# Designing a minibinder against the thioesterase YigI

Our target is the medium/long-chain acyl-CoA thioesterase YigI from Psychroflexus.

Target sequence: MDLQDDFVKRMIEDFVPIHKFLGLQVLDIKKDYVKVRVPFRAEVVGDIRSNRWHGGIITTVMDSVGGIVGGTHLSSIKDKMATIDIRVDFLSPVHGKAIIVEGKTLRLGSRIFVANMKCWLEEDPNKEVLAEGRGVYNFIRLQKG

Starting binder: MTIEQLMEILGENLTINQIMALLAYVLENAKGMNEEELIEEIKRYAREQGADEKIEEIIRRVQ

This is the structural model for those sequences.
């Protein structure tokens, strides 16, 4: 693995507090694309008796994934990006196992970036999509003066 | 300095947006670099992009 890829993955995993909290692992990252793994643990369920991911946690992961994908298009440290909207369709129960979330650019505009995200269980060889998300981000190239 | 020391400095002093912009640059422009080359390229990029006084100060400290 190239040292620059390792640097990028480690910065995302270890120096973004919410990613560290979740245990988010970057499996692949390139322009317009990111794939992450998030391990299952008891803290991500909404009810101790439920063996399913809390939908809010999946939404958080999808927002992060869309933000990372959008981030691959930032061209200056003065550019800004912030979430405008996040929508997640929960298509089937997400059972208590590690998940994969894949994000892709859907549209890159001058002020608006849109990403699509899909979630499936890591163990599923068929990659059945259990949740699908769309993130809309404000994408502002701030002028230097 | 080491790459780990650089990561800590960047993580403590940059916003998430600034980190992502740096990472986008590194993904596209630093292929094949060894550790010393990568550190110097990151420093160079931060200086060239630095209208932010804090980032310029950080770069001066790690020279």
């Amino acid at each position: 693995m190239d040292l620059q890829d390792d640097f990028v993955k480690r910065m995302i995993e270890d120096f973004v507090p919410i990613h560290k909290f979740l245990g988010l692992q970057v499996l692949d990252i390139k322009k317009d694309y990111v794939k992450v793994r998030v391990p299952f643990r008891a803290e991500v369920v909404g009810d101790i008796r439920s063996n399913r991911w809390h939908g809010g946690i999946i939404t958080t992961v999808m927002d992060s994934v869309g933000g990372i994908v959008g981030g691959t298009h930032l061209s200056s440290i003065k550019d800004k990006m912030a979430t405008i909207d996040i929508r997640v369709d929960f298509l089937s129960p997400v059972h208590g196992k590690a998940i994969i979330v894949e994000g892709k650019t859907l549209r890159l505009g001058s002020r608006i970036f849109v990403a699509n995200m899909k979630c499936w269980l890591e163990e599923d060889p068929n990659k059945e999509v259990l949740a699908e998300g769309r993130g809309v981000y404000n994408f502002i190239r701030l002028q230097k003066g | 300095m080491t790459i780990e020391q650089l990561m800590e400095i960047l993580g403590e002093n940059l916003t998430i947006n600034q980190i992502m912009a740096l990472l986008a640059y590194v993904l596209e422009n630093a292929k094949g670099m060894n550790e010393e080359e990568l550190i110097e390229e990151i420093k160079r990029y931060a200086r060239e992009q630095g209208a932010d006084e804090k980032i310029e100060e950080i770069i001066r400290r790690v020279q």

Every structure and binding outcome we will see is a computer prediction, and none is measured in the laboratory.

## Trial 1

We begin with Glu8Gln, in the binder's first helix, where the glutamate rests against target Phe15. The predicted affinity shows no real departure from the starting design, which remains our parent sequence. Glutamine only grazes the ring, and the charge here seems to matter little.

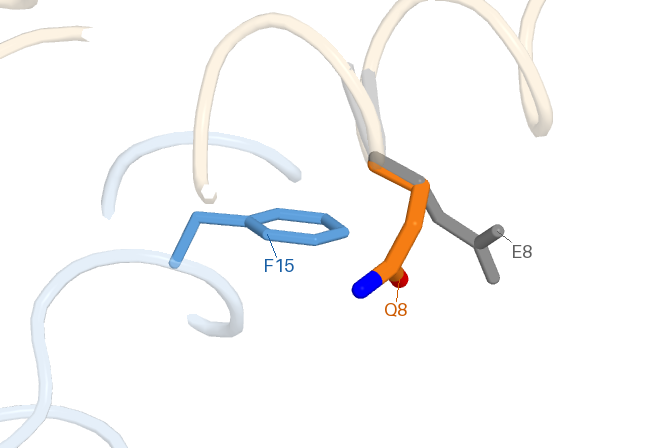
Glu8Gln beside target Phe15, with the old side chain in gray, the new one in orange and target residues in blue. Each close-up shows one of several predicted models, with close polar atoms joined by dashes; the text follows the consensus of the predictions, so the two can differ.

## Trial 2

Next comes Glu4Asp/Met7Phe/Leu23Asp/Glu35Ile. Glu4 forms a salt bridge with target Arg10, and Met7 lies against target Phe7, Arg10, Met11 and Phe15. Leu23, in the second helix, meets target Phe7, Val8, Met11 and Ile12, while Glu35 brushes target Leu3.

Relative to the parent sequence, predicted binding deteriorates sharply. Positions 4 and 7 keep their partners, and Ile35 settles against target Leu3, but Asp23 retains only target Val8. Burying a charge among hydrophobic residues is a plausible cost, though we cannot separate the mutations.

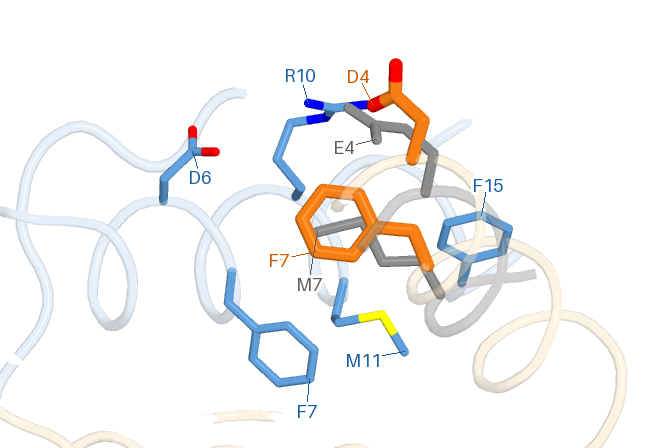
Met7Phe and Glu4Asp with target Asp6, Phe7, Arg10, Met11 and Phe15.

## Trial 3

Now consider Leu23Phe/Glu28Gln/Ile42Tyr/Tyr45Phe. Leu23 occupies that hydrophobic patch, and Glu28 just reaches target Lys31. In the third helix, Ile42 touches target Phe7 and Tyr45 skims target Ser75 to Ile77.

The modelled interaction becomes much weaker. The binder cannot be placed reliably, so we have no new contacts to read. The added rings at 23 and 42 may crowd the interface.

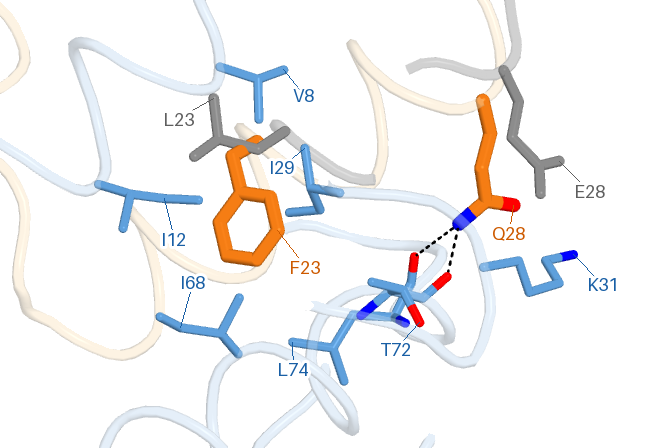
Leu23Phe and Glu28Gln with target residues including Val8, Ile12 and Lys31.

## Trial 4

Ala24Leu enlarges a second-helix residue that sits against target Thr72. My read of the prediction is a large loss in affinity.

Leucine still touches that threonine, and neighboring residues even add contacts, so the contacts alone don't explain the drop. Perhaps the helix lies too close to the target here to accommodate a bigger side chain comfortably.

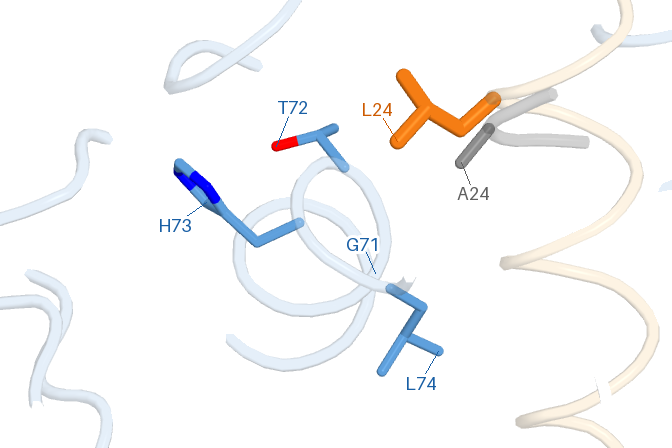
Ala24Leu with target Gly71, Thr72, His73 and Leu74.

## Trial 5

Leu38Phe takes us to the third helix, where the leucine meets target Leu3, Gln4 and Phe7. Predicted binding goes up, and this becomes the parent sequence.

Phenylalanine keeps the same partners, and its broad ring probably covers them more fully. In the nearby binder loop, the Ala30 backbone gains a hydrogen bond to target Gln4, and Lys31 a salt bridge to target Asp2. Binder Ile3 and Ile42 release target Phe7.

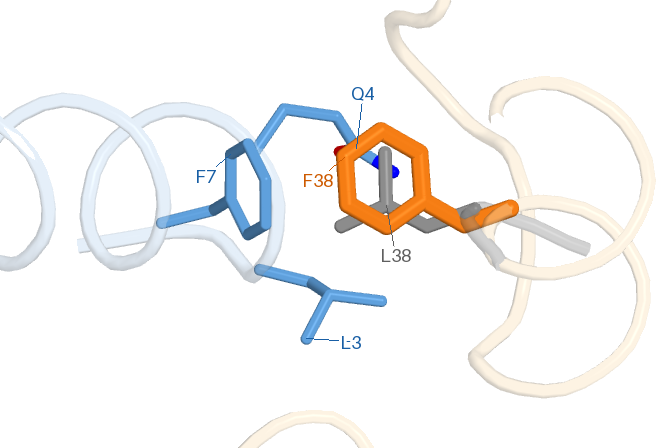
Leu38Phe with target Leu3, Gln4 and Phe7.

## Trial 6

On that background we try Met20Tyr/Leu23Asn/Gln49Glu/Ile58Leu. Met20 lies on target Ile68 and Gly71, and Leu23 on the patch around target Val8. Gln49 hydrogen-bonds to target Ser76 and touches target Ile77. Ile58, in the fourth helix, has no lasting target contact.

As far as predicted binding goes, the combination is beneficial, and we carry all four mutations forward.

Tyr20 extends to target Gly67, plausibly because glycines leave room for a flat ring. Asn23 gives up most of the leucine's contacts but hydrogen-bonds to the backbone of target Val8. Unlike aspartate, its amide can donate such a bond and carries no charge. Glu49 keeps its partners and adds a salt bridge to target Lys144, while Leu58 stays off the interface. The credit belongs to the group.

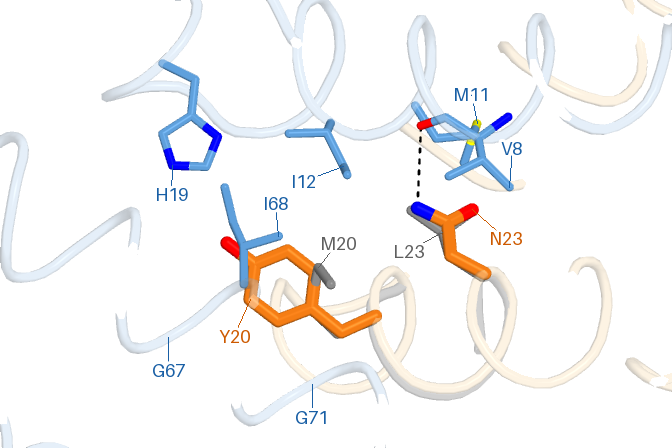
Met20Tyr and Leu23Asn with target residues including Val8, Gly67, Ile68 and Gly71.

## Trial 7

Take Ile19Thr/Leu27Val/Lys31Asp/Tyr45Leu. Ile19 touches target Met11 and Phe15, Leu27 touches target Val8, and Tyr45 skims target Ser76 and Ile77. Binder Lys31 pairs with target Asp2 and Asp5 and leans on target Gln4.

Predicted affinity declines steeply from the parent sequence. Thr19 loses target Phe15, Val27 scarcely reaches target Val8, and Leu45 loses touch. Asp31 puts a negative charge beside target Asp2, so repulsion probably compounds the thinner packing.

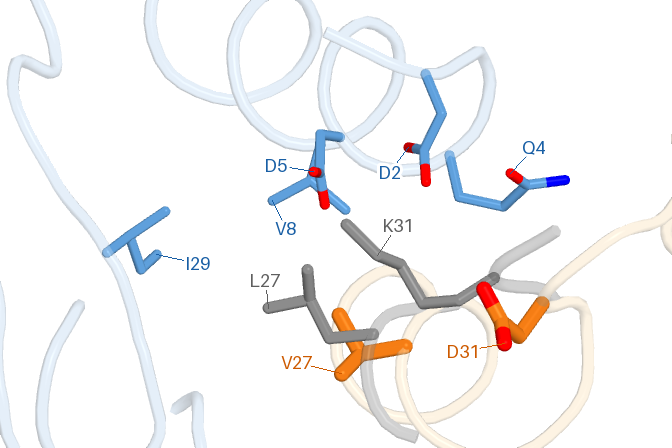
Lys31Asp and Leu27Val with target Asp2, Gln4, Asp5, Val8 and Ile29.

## Trial 8

Glu28Trp/Lys31Leu/Glu49Gln/Gly50Gln involves three charged binder residues. Glu28 pairs with target Lys31, binder Lys31 with target Asp2 and Asp5, and Glu49 with target Lys144. Gly50 grazes target Lys78.

Computed binding deteriorates severely, and no dependable arrangement of the complex emerges. None of the replacements can form a salt bridge, which may be the reason.

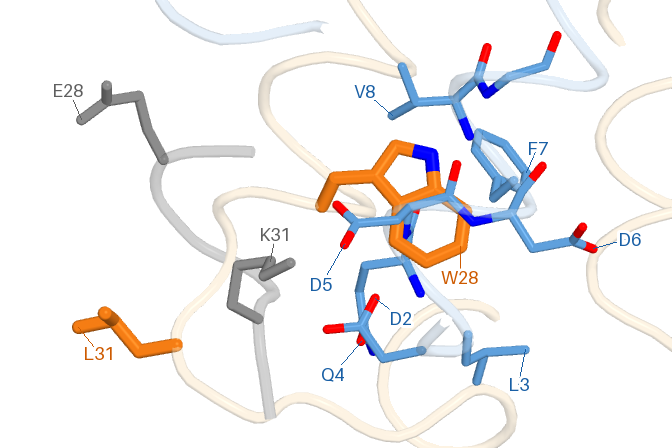
Glu28Trp and Lys31Leu, laid onto the earlier design's pose, with target Asp2 through Lys9.

## Trial 9

Next is Tyr20Trp/Ala24Val/Glu28Asp/Lys31Arg. Tyr20 covers target Gly67, Ile68 and Gly71, Ala24 meets target Thr72, and the other two form the salt bridges we just saw.

The predicted interaction is weaker than the parent sequence's. Trp20 spreads to target Ile12, Val16, His19 and Leu74, Val24 stays on target Thr72, and Arg31 keeps its salt bridges. But the shorter Asp28 loses its partner, and the hydrogen bonds from binder Asn23 and Glu49 disappear. Extra bulk may be shifting the helix.

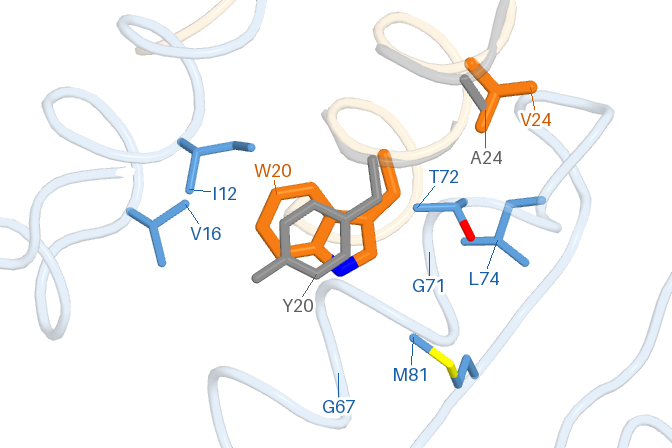
Tyr20Trp and Ala24Val with target residues including Ile12, Val16, Gly71 and Thr72.

## Trial 10

In Leu10Arg/Glu12Ile/Tyr20Phe/Glu35Met, Tyr20 is the substantial contact, on the target's glycine patch. Leu10, Glu12 and Glu35 only brush target Met11, Phe15 and Leu3, respectively.

The model suggests a large loss in affinity and leaves the binder's position uncertain. It is tempting to blame the missing tyrosine hydroxyl, but arginine at 10 could equally disturb the binder's own packing.

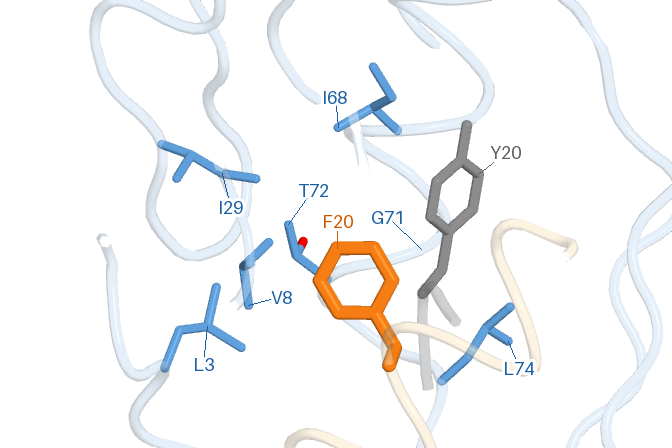
Tyr20Phe with target residues including Ile68, Gly71, Thr72 and Leu74.

## Trial 11

Now we have Glu4Tyr/Val26Asn/Leu27Phe/Glu49Gly. Glu4 pairs with target Arg10, Val26 meets target Gln4, Phe7 and Val8, and Leu27 touches target Val8. Glu49 holds target Ser76, Ile77 and Lys144.

Predicted binding goes far down. Tyr4 merely rests on the arginine, and Gly49 loses its contacts. Asn26 trades target Phe7 for a hydrogen bond to the target Gln4 backbone, and Phe27 reaches target Ile29. Those additions apparently cannot offset the lost salt bridges and packing.

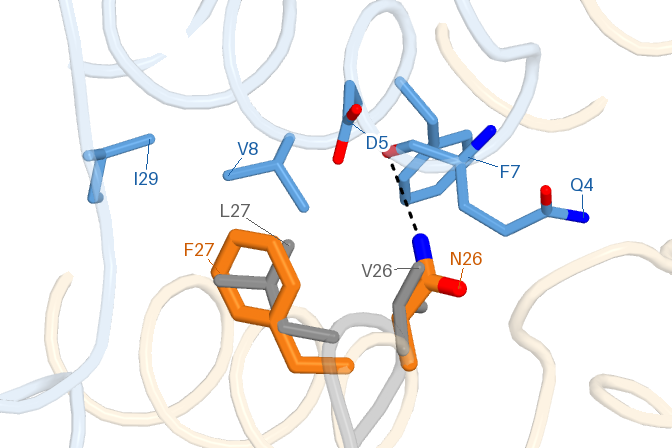
Val26Asn and Leu27Phe with target Gln4, Asp5, Phe7, Val8 and Ile29.

## Trial 12

Consider Tyr20Trp/Leu22Ala/Val26Glu/Phe38Met. Tyr20 lies on the glycine patch, while Leu22, Val26 and Phe38 all touch target Phe7.

For predicted binding, this set is strongly detrimental, and the model finds no trustworthy placement. Shrinking two of that ring's neighbors and charging another probably dismantles a hydrophobic cluster.

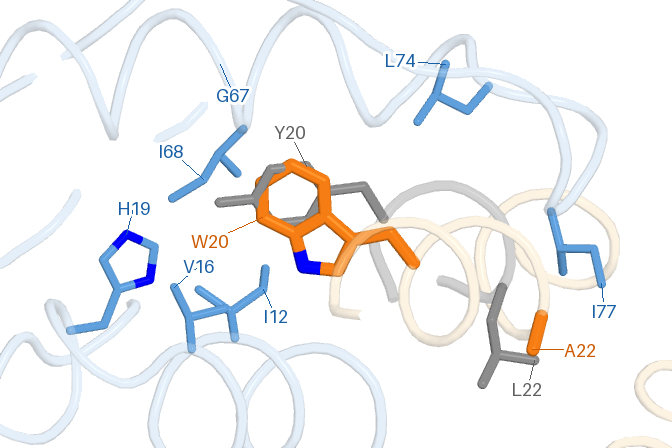
Tyr20Trp and Leu22Ala with target residues including Ile12, Gly67, Ile68 and Ile77.

## Trial 13

Phe38Pro changes only the ring that covers target Leu3, Gln4 and Phe7. Modelled affinity declines greatly from the parent sequence.

Proline keeps just target Leu3, and binder Lys31 loses its salt bridges. Proline offers less surface and lacks the backbone NH that helices use, so it may unsettle both the third helix and the adjoining loop.

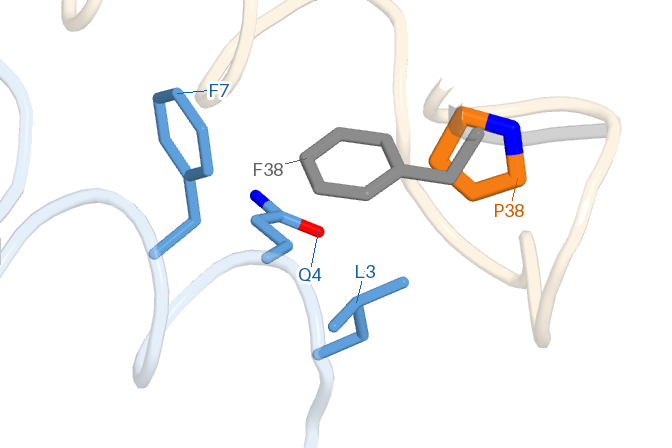
Phe38Pro with target Leu3, Gln4 and Phe7.

## Trial 14

We revisit Glu8Gln in the current parent sequence, where the glutamate only grazes target Phe15. Predicted binding persists essentially unchanged, and we keep the glutamate. Glutamine sits more closely against the ring this time, but this peripheral contact seems to count for little.

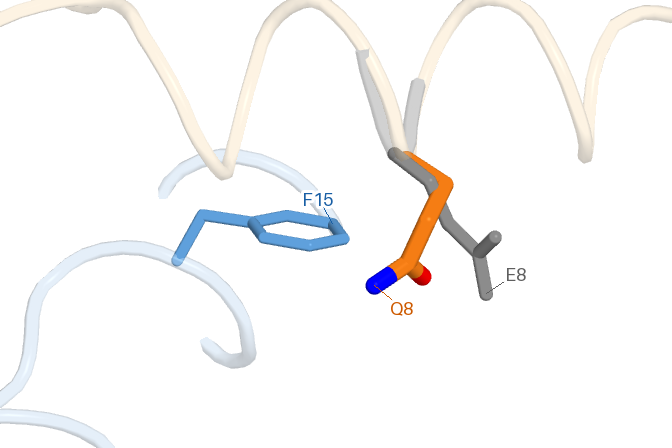
Glu8Gln beside target Phe15.

## Trial 15

Ile16Thr alters a second-helix residue that touches target Val16. The computed interaction is neither stronger nor weaker, so isoleucine stays. Threonine preserves the contact, probably because it branches like isoleucine and still offers a methyl group.

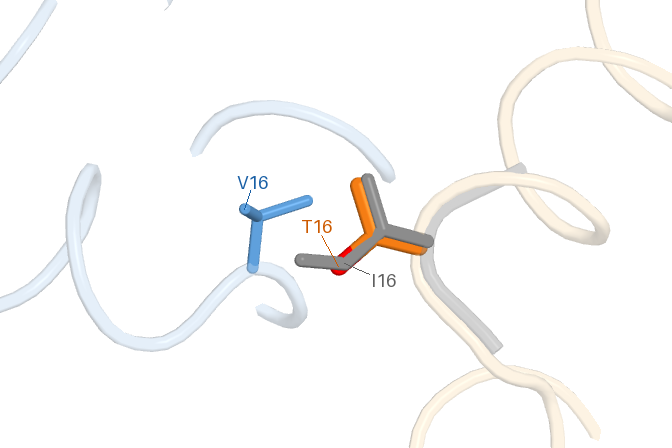
Ile16Thr beside target Val16.

## Trial 16

Next comes Glu8Asp/Gly11Lys/Asn17Ile/Leu22Trp. Glu8 and Gly11 skim target Phe15, with Gly11 also near target Met11. Asn17 hydrogen-bonds to the backbone of target Met81, and Leu22 touches target Phe7.

I read the prediction as a loss in affinity. Asp8 drops away, and Lys11 reaches target Phe15 but approaches the like charge of target Lys20. Ile17 touches target Met81 without the hydrogen bond, Trp22 leaves target Phe7, and binder Asn23 loses its hydrogen bond too. Several costs probably add up.

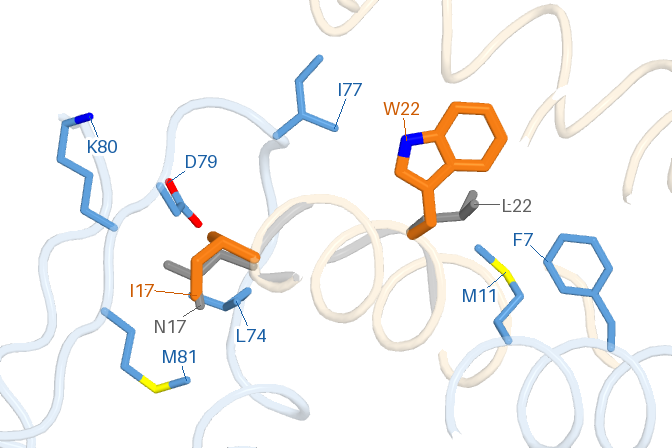
Asn17Ile and Leu22Trp with target residues including Phe7, Met11, Ile77 and Met81.

## Trial 17

In Glu8Tyr/Leu22Trp/Ala30Glu/Gly32Gln, Glu8 grazes target Phe15 and Leu22 meets target Phe7. In the loop, the Ala30 backbone hydrogen-bonds to target Gln4, which Gly32 brushes.

Predicted binding falls far below the parent sequence. Tyr8 rests on target Phe15, and Trp22 on target Phe7 and Ile77. However, Glu30 and Gln32 only skim target Gln4, and binder Lys31 loses target Asp2. The loop may be reshaped, with added acid unwelcome near the target's aspartates.

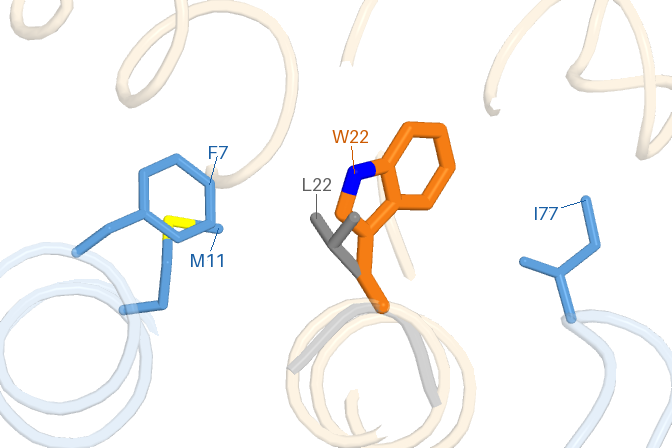
Leu22Trp with target Phe7, Met11 and Ile77.

## Trial 18

Leu27Met replaces a second-helix contact with target Val8. For predicted binding it is neutral, and leucine stays. Flexible methionine also reaches target Ile29 and Thr72, while binder Lys31 slips off target Gln4. Touching more residues need not pay.

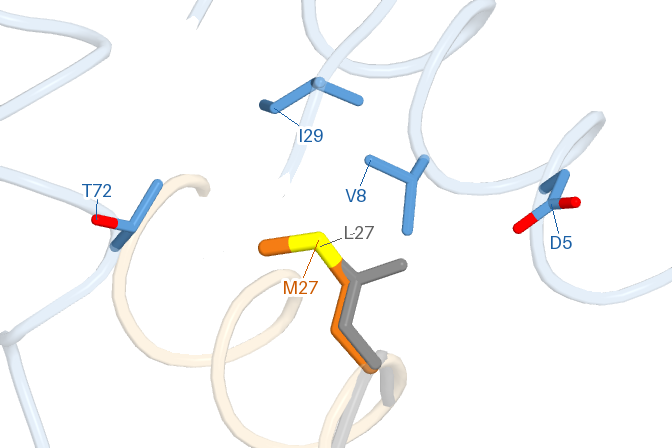
Leu27Met with target Asp5, Val8, Ile29 and Thr72.

## Trial 19

Ile3Val shortens a first-helix residue lying against target Phe7. Predicted affinity shows no real departure from the parent sequence, which we retain. Valine touches target Leu3 instead, apparently an even trade.

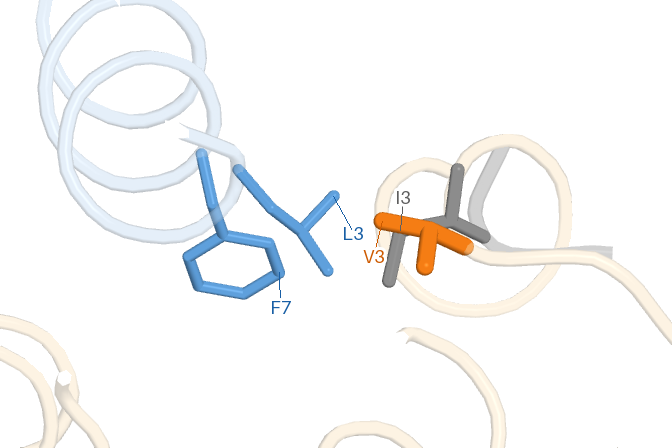
Ile3Val with target Leu3 and Phe7.

## What the target wants

The best design comes from trial 6 and carries Met20Tyr/Leu23Asn/Leu38Phe/Gln49Glu/Ile58Leu. It is predicted to bind better than the start, with a confidently modelled interface.

Final binder: MTIEQLMEILGENLTINQIYALNAYVLENAKGMNEEEFIEEIKRYAREEGADEKIEELIRRVQ

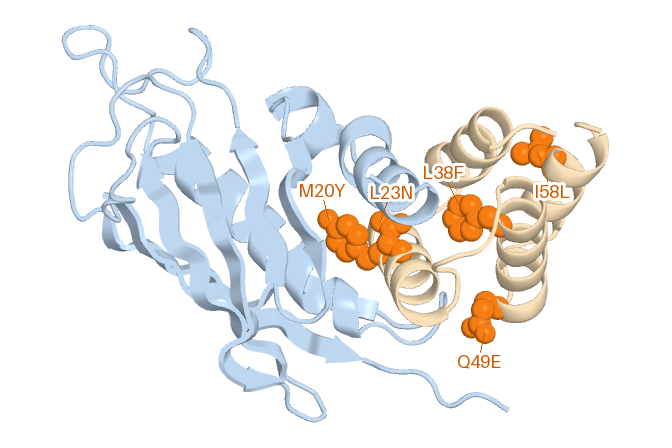
The final complex, with the target in pale blue, the binder in pale orange and side chains that differ from the start as orange spheres.

The predictions favor hydrophobic cover for target Phe7, Val8 and Met11, supplied by binder positions 7, 19, 22, 26, 27 and 38. Single mutations give our clearest lessons: phenylalanine at 38 beats leucine, proline there is costly, and alanine at 24 suits target Thr72 far better than leucine.

With less certainty, because they change in groups, the predictions favor tyrosine at 20 over the target's glycines, and asparagines at 17 and 23 that hydrogen-bond to the target backbone. They also favor complementary charges: glutamates at 4, 28 and 49 facing target Arg10, Lys31 and Lys144, and lysine at binder 31 facing target Asp2 and Asp5.

Positions 3, 8, 16 and 27 tolerate the modest single swaps we tried. The predictions argue against crowding the second helix, removing salt bridges, placing charges in the hydrophobic cluster and making the loop at 30 and 31 acidic.